Engineer: What surface does this nanobody cover? Its target is a phage transcriptional regulator from Enterobacterales, possibly just one domain of it.

Target: MKHPAVERAIQIAGSQKSLAVAIGRPQSLISSWLNCKKKVSAKSVPEIVDLTNGEVLAHELRPDLPRVFPAPKD

Starting nanobody: QVQLVESGGGLVQAGGSLRLSCAASGSTDSILVMGWYRQAPGKERELVAAIDISSGRKYYADSVKGRFTISRDNAKNTVYLQMNSLKPEDTAVYYCAAFDYEDEDLYWGQGTQVTVSS

Computed backbone of the complex, before any changes:
């Protein structure tokens, strides 16, 4: 199963490598996030939101942390 | 461990303003988000405003948008909450919080009372 928010972030960045370079993380870590082998590092969440100009949101990357990364209200 | 000290609470008339301060000290290198939460009697603690330390991106609860402003002092590990156009509904204990990305825990201050009289 693929992480849909990470997949969108990769598409916006162009590739796993481009995303990795943009946020200063190893490409292997991006792959582990994409394949749901590891949770997205909380440290990287704001950087991914910024890279995607808010198209990928923090609560989509880490839905398990709603007190810190709340979903937008209706 | 990070330590958080809030200040600036008090009693104010409706329509008035208060500025809350929160100074973080100790182990602050892995703090990703700082923010303000509030808890009124009989209610759950709710997020009011937060700032991502690295990006500067800000979040506000709908109930405070346009009235409250979160900001950060670049030279200090200090965040502020400017509260304008205060309403009696804003009466609560306000807590500063810091999210540490290493242990993924929230750390809390002791809280400061804000009371808005009509």
């Amino acid at each position: 199963m693929k992480h849909p928010a990470v997949e969108r972030a990769i598409q916006i960045a162009g590739s796993q490598k481009s995303l990795a370079v943009a946020i200063g993380r190893p490409q292997s870590l991006i792959s582990s996030w994409l394949n749901c082998k590891k949770k997205v590092s909380a440290k990287s969440v704001p950087e991914i939101v910024d890279l995607t100009n808010g198209e990928v949101l923090a609560h989509e990357l880490r839905p398990d942390l709603p007190r810190v990364f709340p979903a937008p209200k209706d | 461990q990070v330590q958080l000290v809030e200040s600036g609470g008090g009693l104010v008339q409706a329509g008035g303003s208060l500025r809350l301060s929160c100074a973080a000290s100790g182990s602050t290198d892995s703090i990703l988000v700082m923010g303000w939460y509030r808890q009124a009697p009989g209610k759950e603690r709710e997020l009011v405003a937060a700032i991502d330390i690295s990006s500067g991106r800000k979040y506000y609860a709908d109930s405070v948008k346009g009235r409250f402003t979160i900001s950060r002092d670049n030279a200090k590990n200090t965040v502020y909450l400017q509260m304008n156009s205060l309403k009696p509904e804003d009466t609560a204990v306000y807590y500063c919080a810091a999210f540490d990305y290493e242990d993924e825990d929230l750390y809390w201050g002791q809280g400061t009372q804000v009371t808005v009289s009509s």

Analyst: It covers a helical stretch from A42 to D50 and a loop region from R62 to P70, mixing hydrophobic and charged side chains. Numbering runs sequentially along each chain, with no antibody scheme. All the structures and outcomes here are a model's predictions, plausible but never measured.

Engineer: Call the best design so far the template, and compare each candidate with it. The binder's D105, in CDR3, has no steady contact with the target. Any binding benefit from D105→E?

Analyst: No predicted benefit, no harm. E105 finds no steady partner either, so a slightly longer acid probably changes little. The template stays.

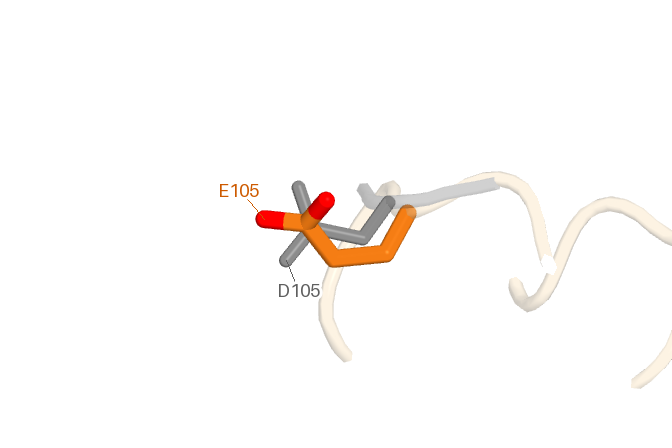
D105→E, with no target residue near enough to draw; close-ups show the old side chain in gray, the new in orange and target residues in blue. Dashes in these pictures mark polar contacts in a single prediction; a bond that most other predictions lack is treated as absent in the text.

Engineer: E104, also in CDR3, rests on the target's A42 and forms a salt bridge with its R62, close to the like-charged D64. Would the binder bind better or worse after E104→L?

Analyst: Much worse, by prediction, and the model cannot place the binder reliably. Leucine removes the charge near D64, but it cannot pair with R62, which probably matters more.

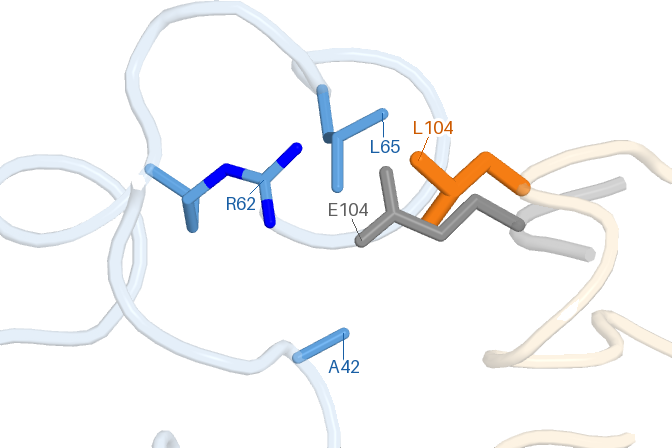
E104→L beside the target's A42, R62 and L65.

Engineer: In CDR2, R57 lies against the target's V49 and makes a salt bridge with D50. What's the verdict on R57→T?

Analyst: Unfavourable, with weaker predicted binding. T57 holds no steady contact, presumably being too short for V49 and lacking a charge for D50. The binder's E104 also ends up clear of D64, but that doesn't rescue the candidate.

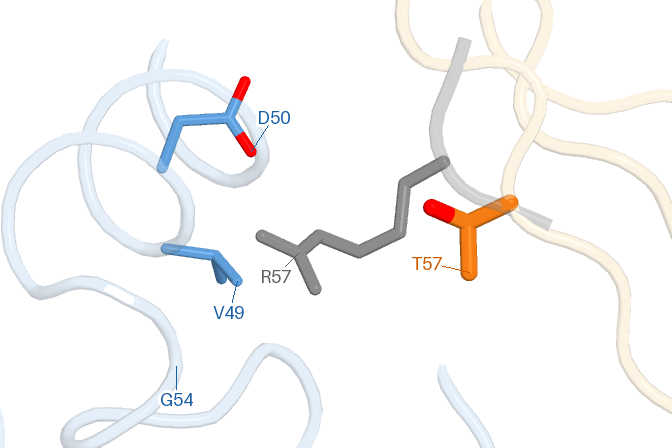
R57→T with the target's V49, D50 and G54.

Engineer: F99 in CDR3 contacts both A42 and V68 on the target. Does F99→M compromise binding relative to the template?

Analyst: Yes, the prediction is a large loss, with no dependable binding arrangement. Phenylalanine spans the target's helix and loop. Methionine is hydrophobic too, but its flexible chain may be a poor substitute for a broad, rigid ring.

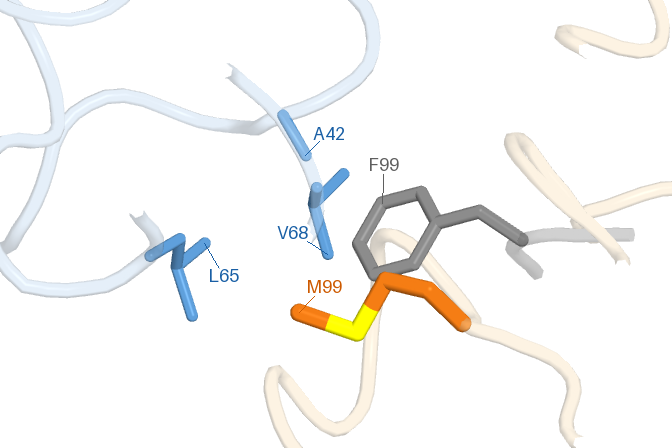
F99→M among the target's A42, L65 and V68.

Engineer: Back to R57, with its V49 contact and D50 salt bridge. How would binding shift if the binder took on R57→L?

Analyst: It is expected to weaken. L57 keeps the V49 contact but loses the salt bridge, and the binder's Y101 comes off A42. Since threonine also falls short, arginine probably contributes through both reach and charge.

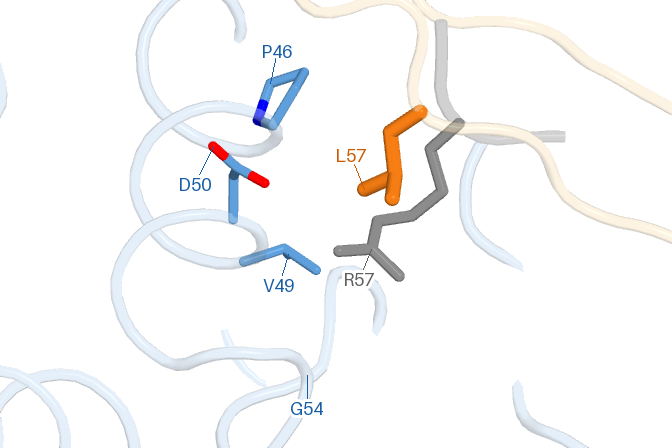
R57→L near the target's P46, V49, D50 and G54.

Engineer: L106 in CDR3 sits against the target's V68. Any binding benefit from L106→Y?

Analyst: None. It's a serious predicted liability, and the binder's placement becomes uncertain. There may be too little room beside the target's loop for a ring and its hydroxyl.

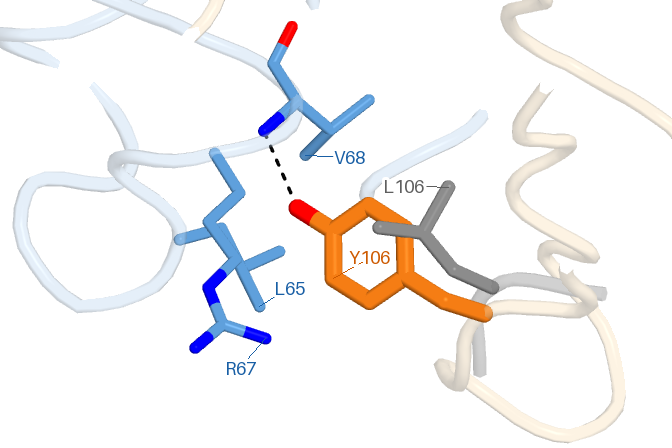
L106→Y beside the target's L65, R67 and V68.

Engineer: Take that same leucine on V68. Would binding be better or worse after L106→F?

Analyst: Far worse in the model, again without a trustworthy complex. Phenylalanine has no hydroxyl, so bulk or shape looks the likelier problem for both rings. The starting design is still the template.

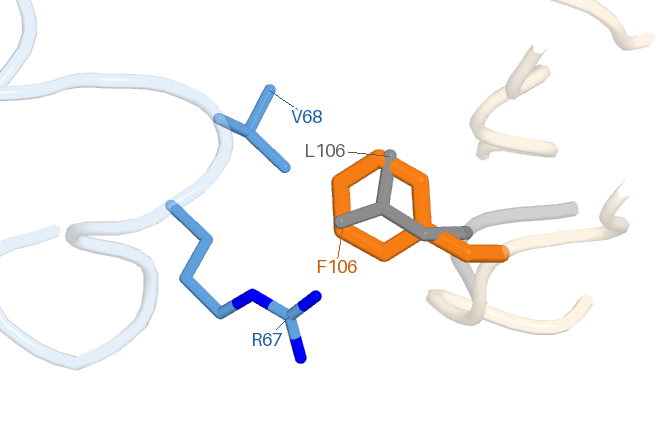
L106→F with the target's R67 and V68.

Engineer: S55 in CDR2 only grazes the target's P46 and D50. What's the verdict on S55→T?

Analyst: Favourable: predicted binding improves, and this candidate becomes the template. T55 settles against P46, E47 and D50. Its extra methyl group probably fills space along the helix while the hydroxyl keeps it compatible with the acids. Elsewhere, the binder's L106 shifts from V68 to R67.

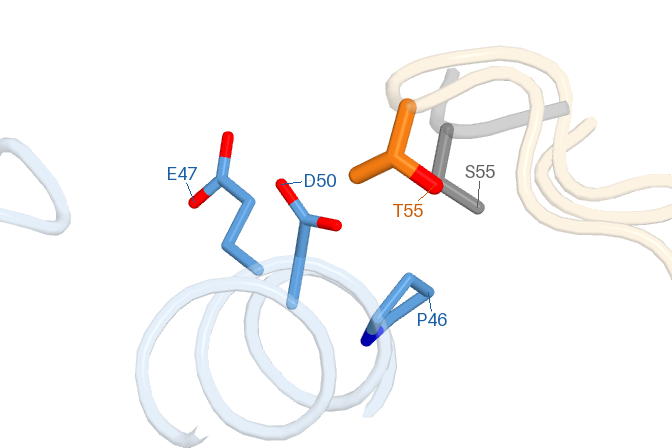
S55→T against the target's P46, E47 and D50.

Engineer: So L106 now leans on the target's R67. Does L106→R compromise binding relative to the new template?

Analyst: Yes, severely, according to the model, which finds no convincing pose. A positive charge next to R67 could be repelled. Arginine is also larger than leucine, like the two rings, so crowding could account for all three.

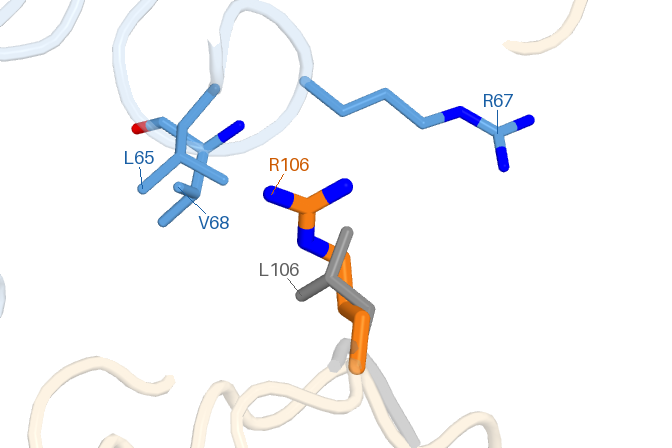
L106→R laid onto the earlier design's pose, with the target's L65, R67 and V68.

Engineer: E104 still touches the target's A42 and pairs with R62, near D64. How would binding shift with E104→I?

Analyst: It would likely weaken sharply, and the predicted arrangement is unreliable. Two differently shaped hydrophobic residues now give the same result, which points to the lost pairing with R62.

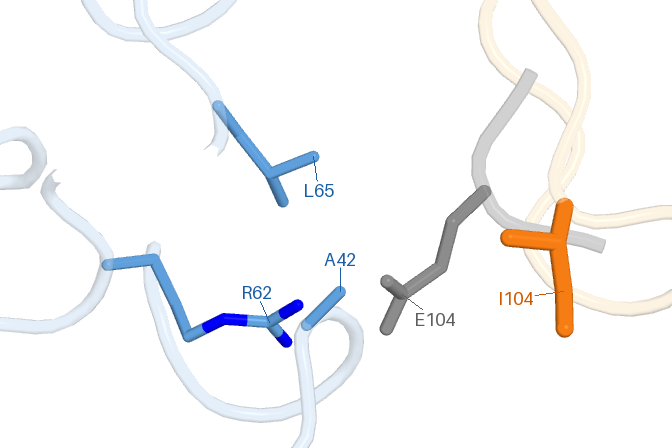
E104→I laid onto the earlier design's pose, with the target's A42, R62 and L65.

Engineer: D52 in CDR2 rests on the target's P46. Any binding benefit from D52→N?

Analyst: None, it's a predicted liability. N52 still touches P46, so the contacts don't explain the drop. Asparagine keeps roughly the same shape without the charge, which might matter to the binder's own loop, but that is a guess.

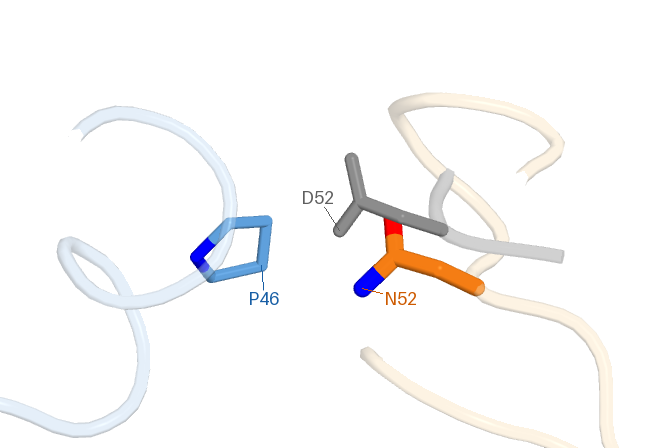
D52→N next to the target's P46.

Engineer: In this template, L32 of CDR1 lies against the target's K43 and P46. Would the binder bind better or worse after L32→F?

Analyst: Much worse, the prediction says, with no settled position on the target. Leucine may already fill the space against the helix, leaving a rigid ring nowhere to go.

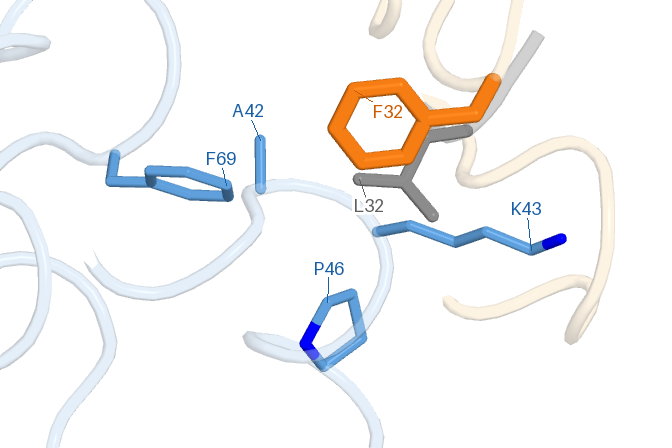
L32→F among the target's A42, K43, P46 and F69.

Engineer: S54 in CDR2 just brushes the target's P46 and E47. What's the verdict on S54→T?

Analyst: Neutral. Computed binding is about the same, so the template keeps serine. T54 only skims P46. The methyl group that helps at position 55 seems to find little to press against here.

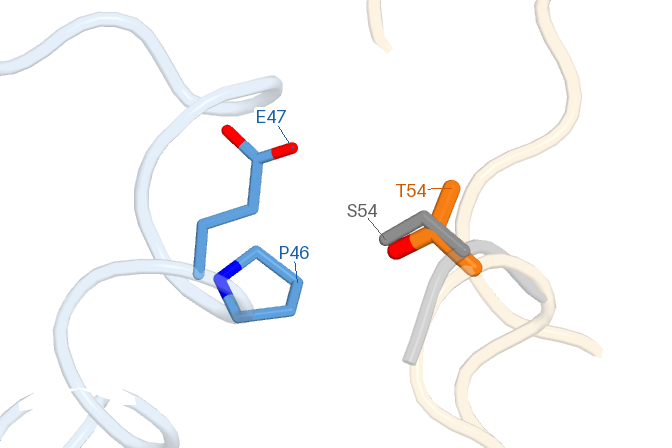
S54→T near the target's P46 and E47.

Engineer: With T55 present and L106 resting on the target's R67, does L106→F compromise binding relative to the template?

Analyst: Yes, the predicted loss is large, as it is in the starting design, and the pose is again doubtful. Leucine's change of partner apparently opens no room for a ring.

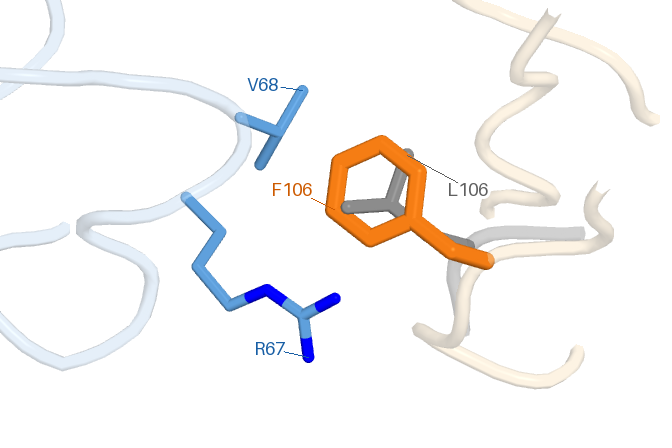
L106→F in the T55 design, with the target's R67 and V68.

Engineer: F99 still spans the target's A42 and V68. How would binding shift if the binder took on F99→I?

Analyst: It is predicted to weaken greatly, leaving no reliable complex to inspect. Neither branched isoleucine nor flexible methionine stands in for phenylalanine, which suggests the site needs the ring's size and flat shape as well as hydrophobicity.

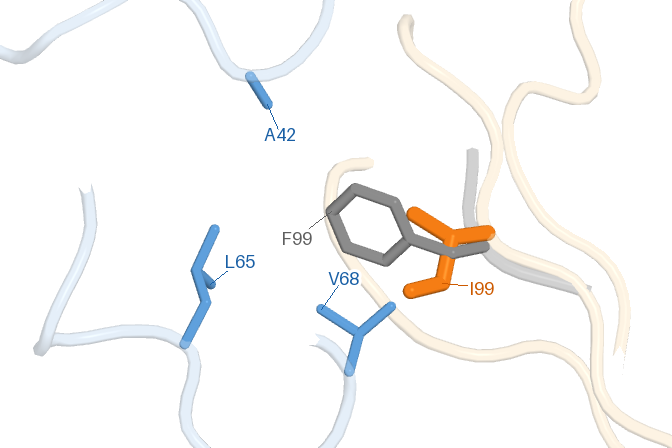
F99→I laid onto the earlier design's pose, with the target's A42, L65 and V68.

Engineer: T55 sits against the target's P46, E47 and D50. Any binding benefit from T55→H?

Analyst: Yes, a predicted benefit, and this candidate becomes the template. H55 keeps those contacts and adds hydrogen bonds to E47 and D50. Histidine offers a flat face for proline and ring nitrogens for the acids, which probably explains the gain. The binder's L106 loses its R67 contact along the way.

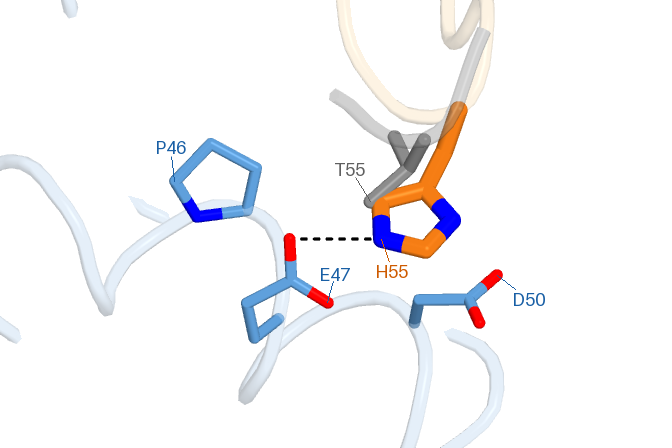
T55→H against the target's P46, E47 and D50.

Engineer: Which design comes out best overall?

Analyst: The H55 design: QVQLVESGGGLVQAGGSLRLSCAASGSTDSILVMGWYRQAPGKERELVAAIDISHGRKYYADSVKGRFTISRDNAKNTVYLQMNSLKPEDTAVYYCAAFDYEDEDLYWGQGTQVTVSS

It differs from the start only by S55→H, reached through threonine. Its predicted binding is far better, and the modelled interface is confident. In it, the binder's R57 keeps V49 but no longer forms the D50 salt bridge. The binder's D62 touches the target's K73, near the like-charged D74.

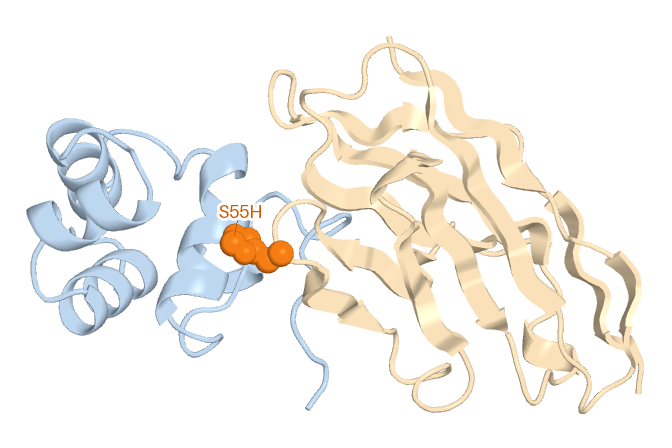
The whole final complex, with the target in pale blue, the binder in pale orange and the side chain that differs from the start as orange spheres.

Engineer: So what does this target want from a binder?

Analyst: On the helix, the predictions favor a side chain at binder position 55 that both covers the target's P46 and hydrogen-bonds to E47 and D50, with histidine the best tried. Around it they favor keeping L32, D52 and the long, charged R57. In CDR3 they favor the ring of F99 across the target's A42 and V68, and the acid of E104 facing its R62. They also favor leucine at 106 over anything larger, even though it has no steady contact in the final complex.

The binder's V33, L47, Y59, Y101 and W108 add packing, and Y37 hydrogen-bonds to the backbone of the target's R67, but no swap tests them. Conservative changes at 54 and 105 make little predicted difference. The swaps to avoid, on these predictions, add bulk at 32 or 106, remove the ring at 99, or strip the charge from 52, 57 or 104.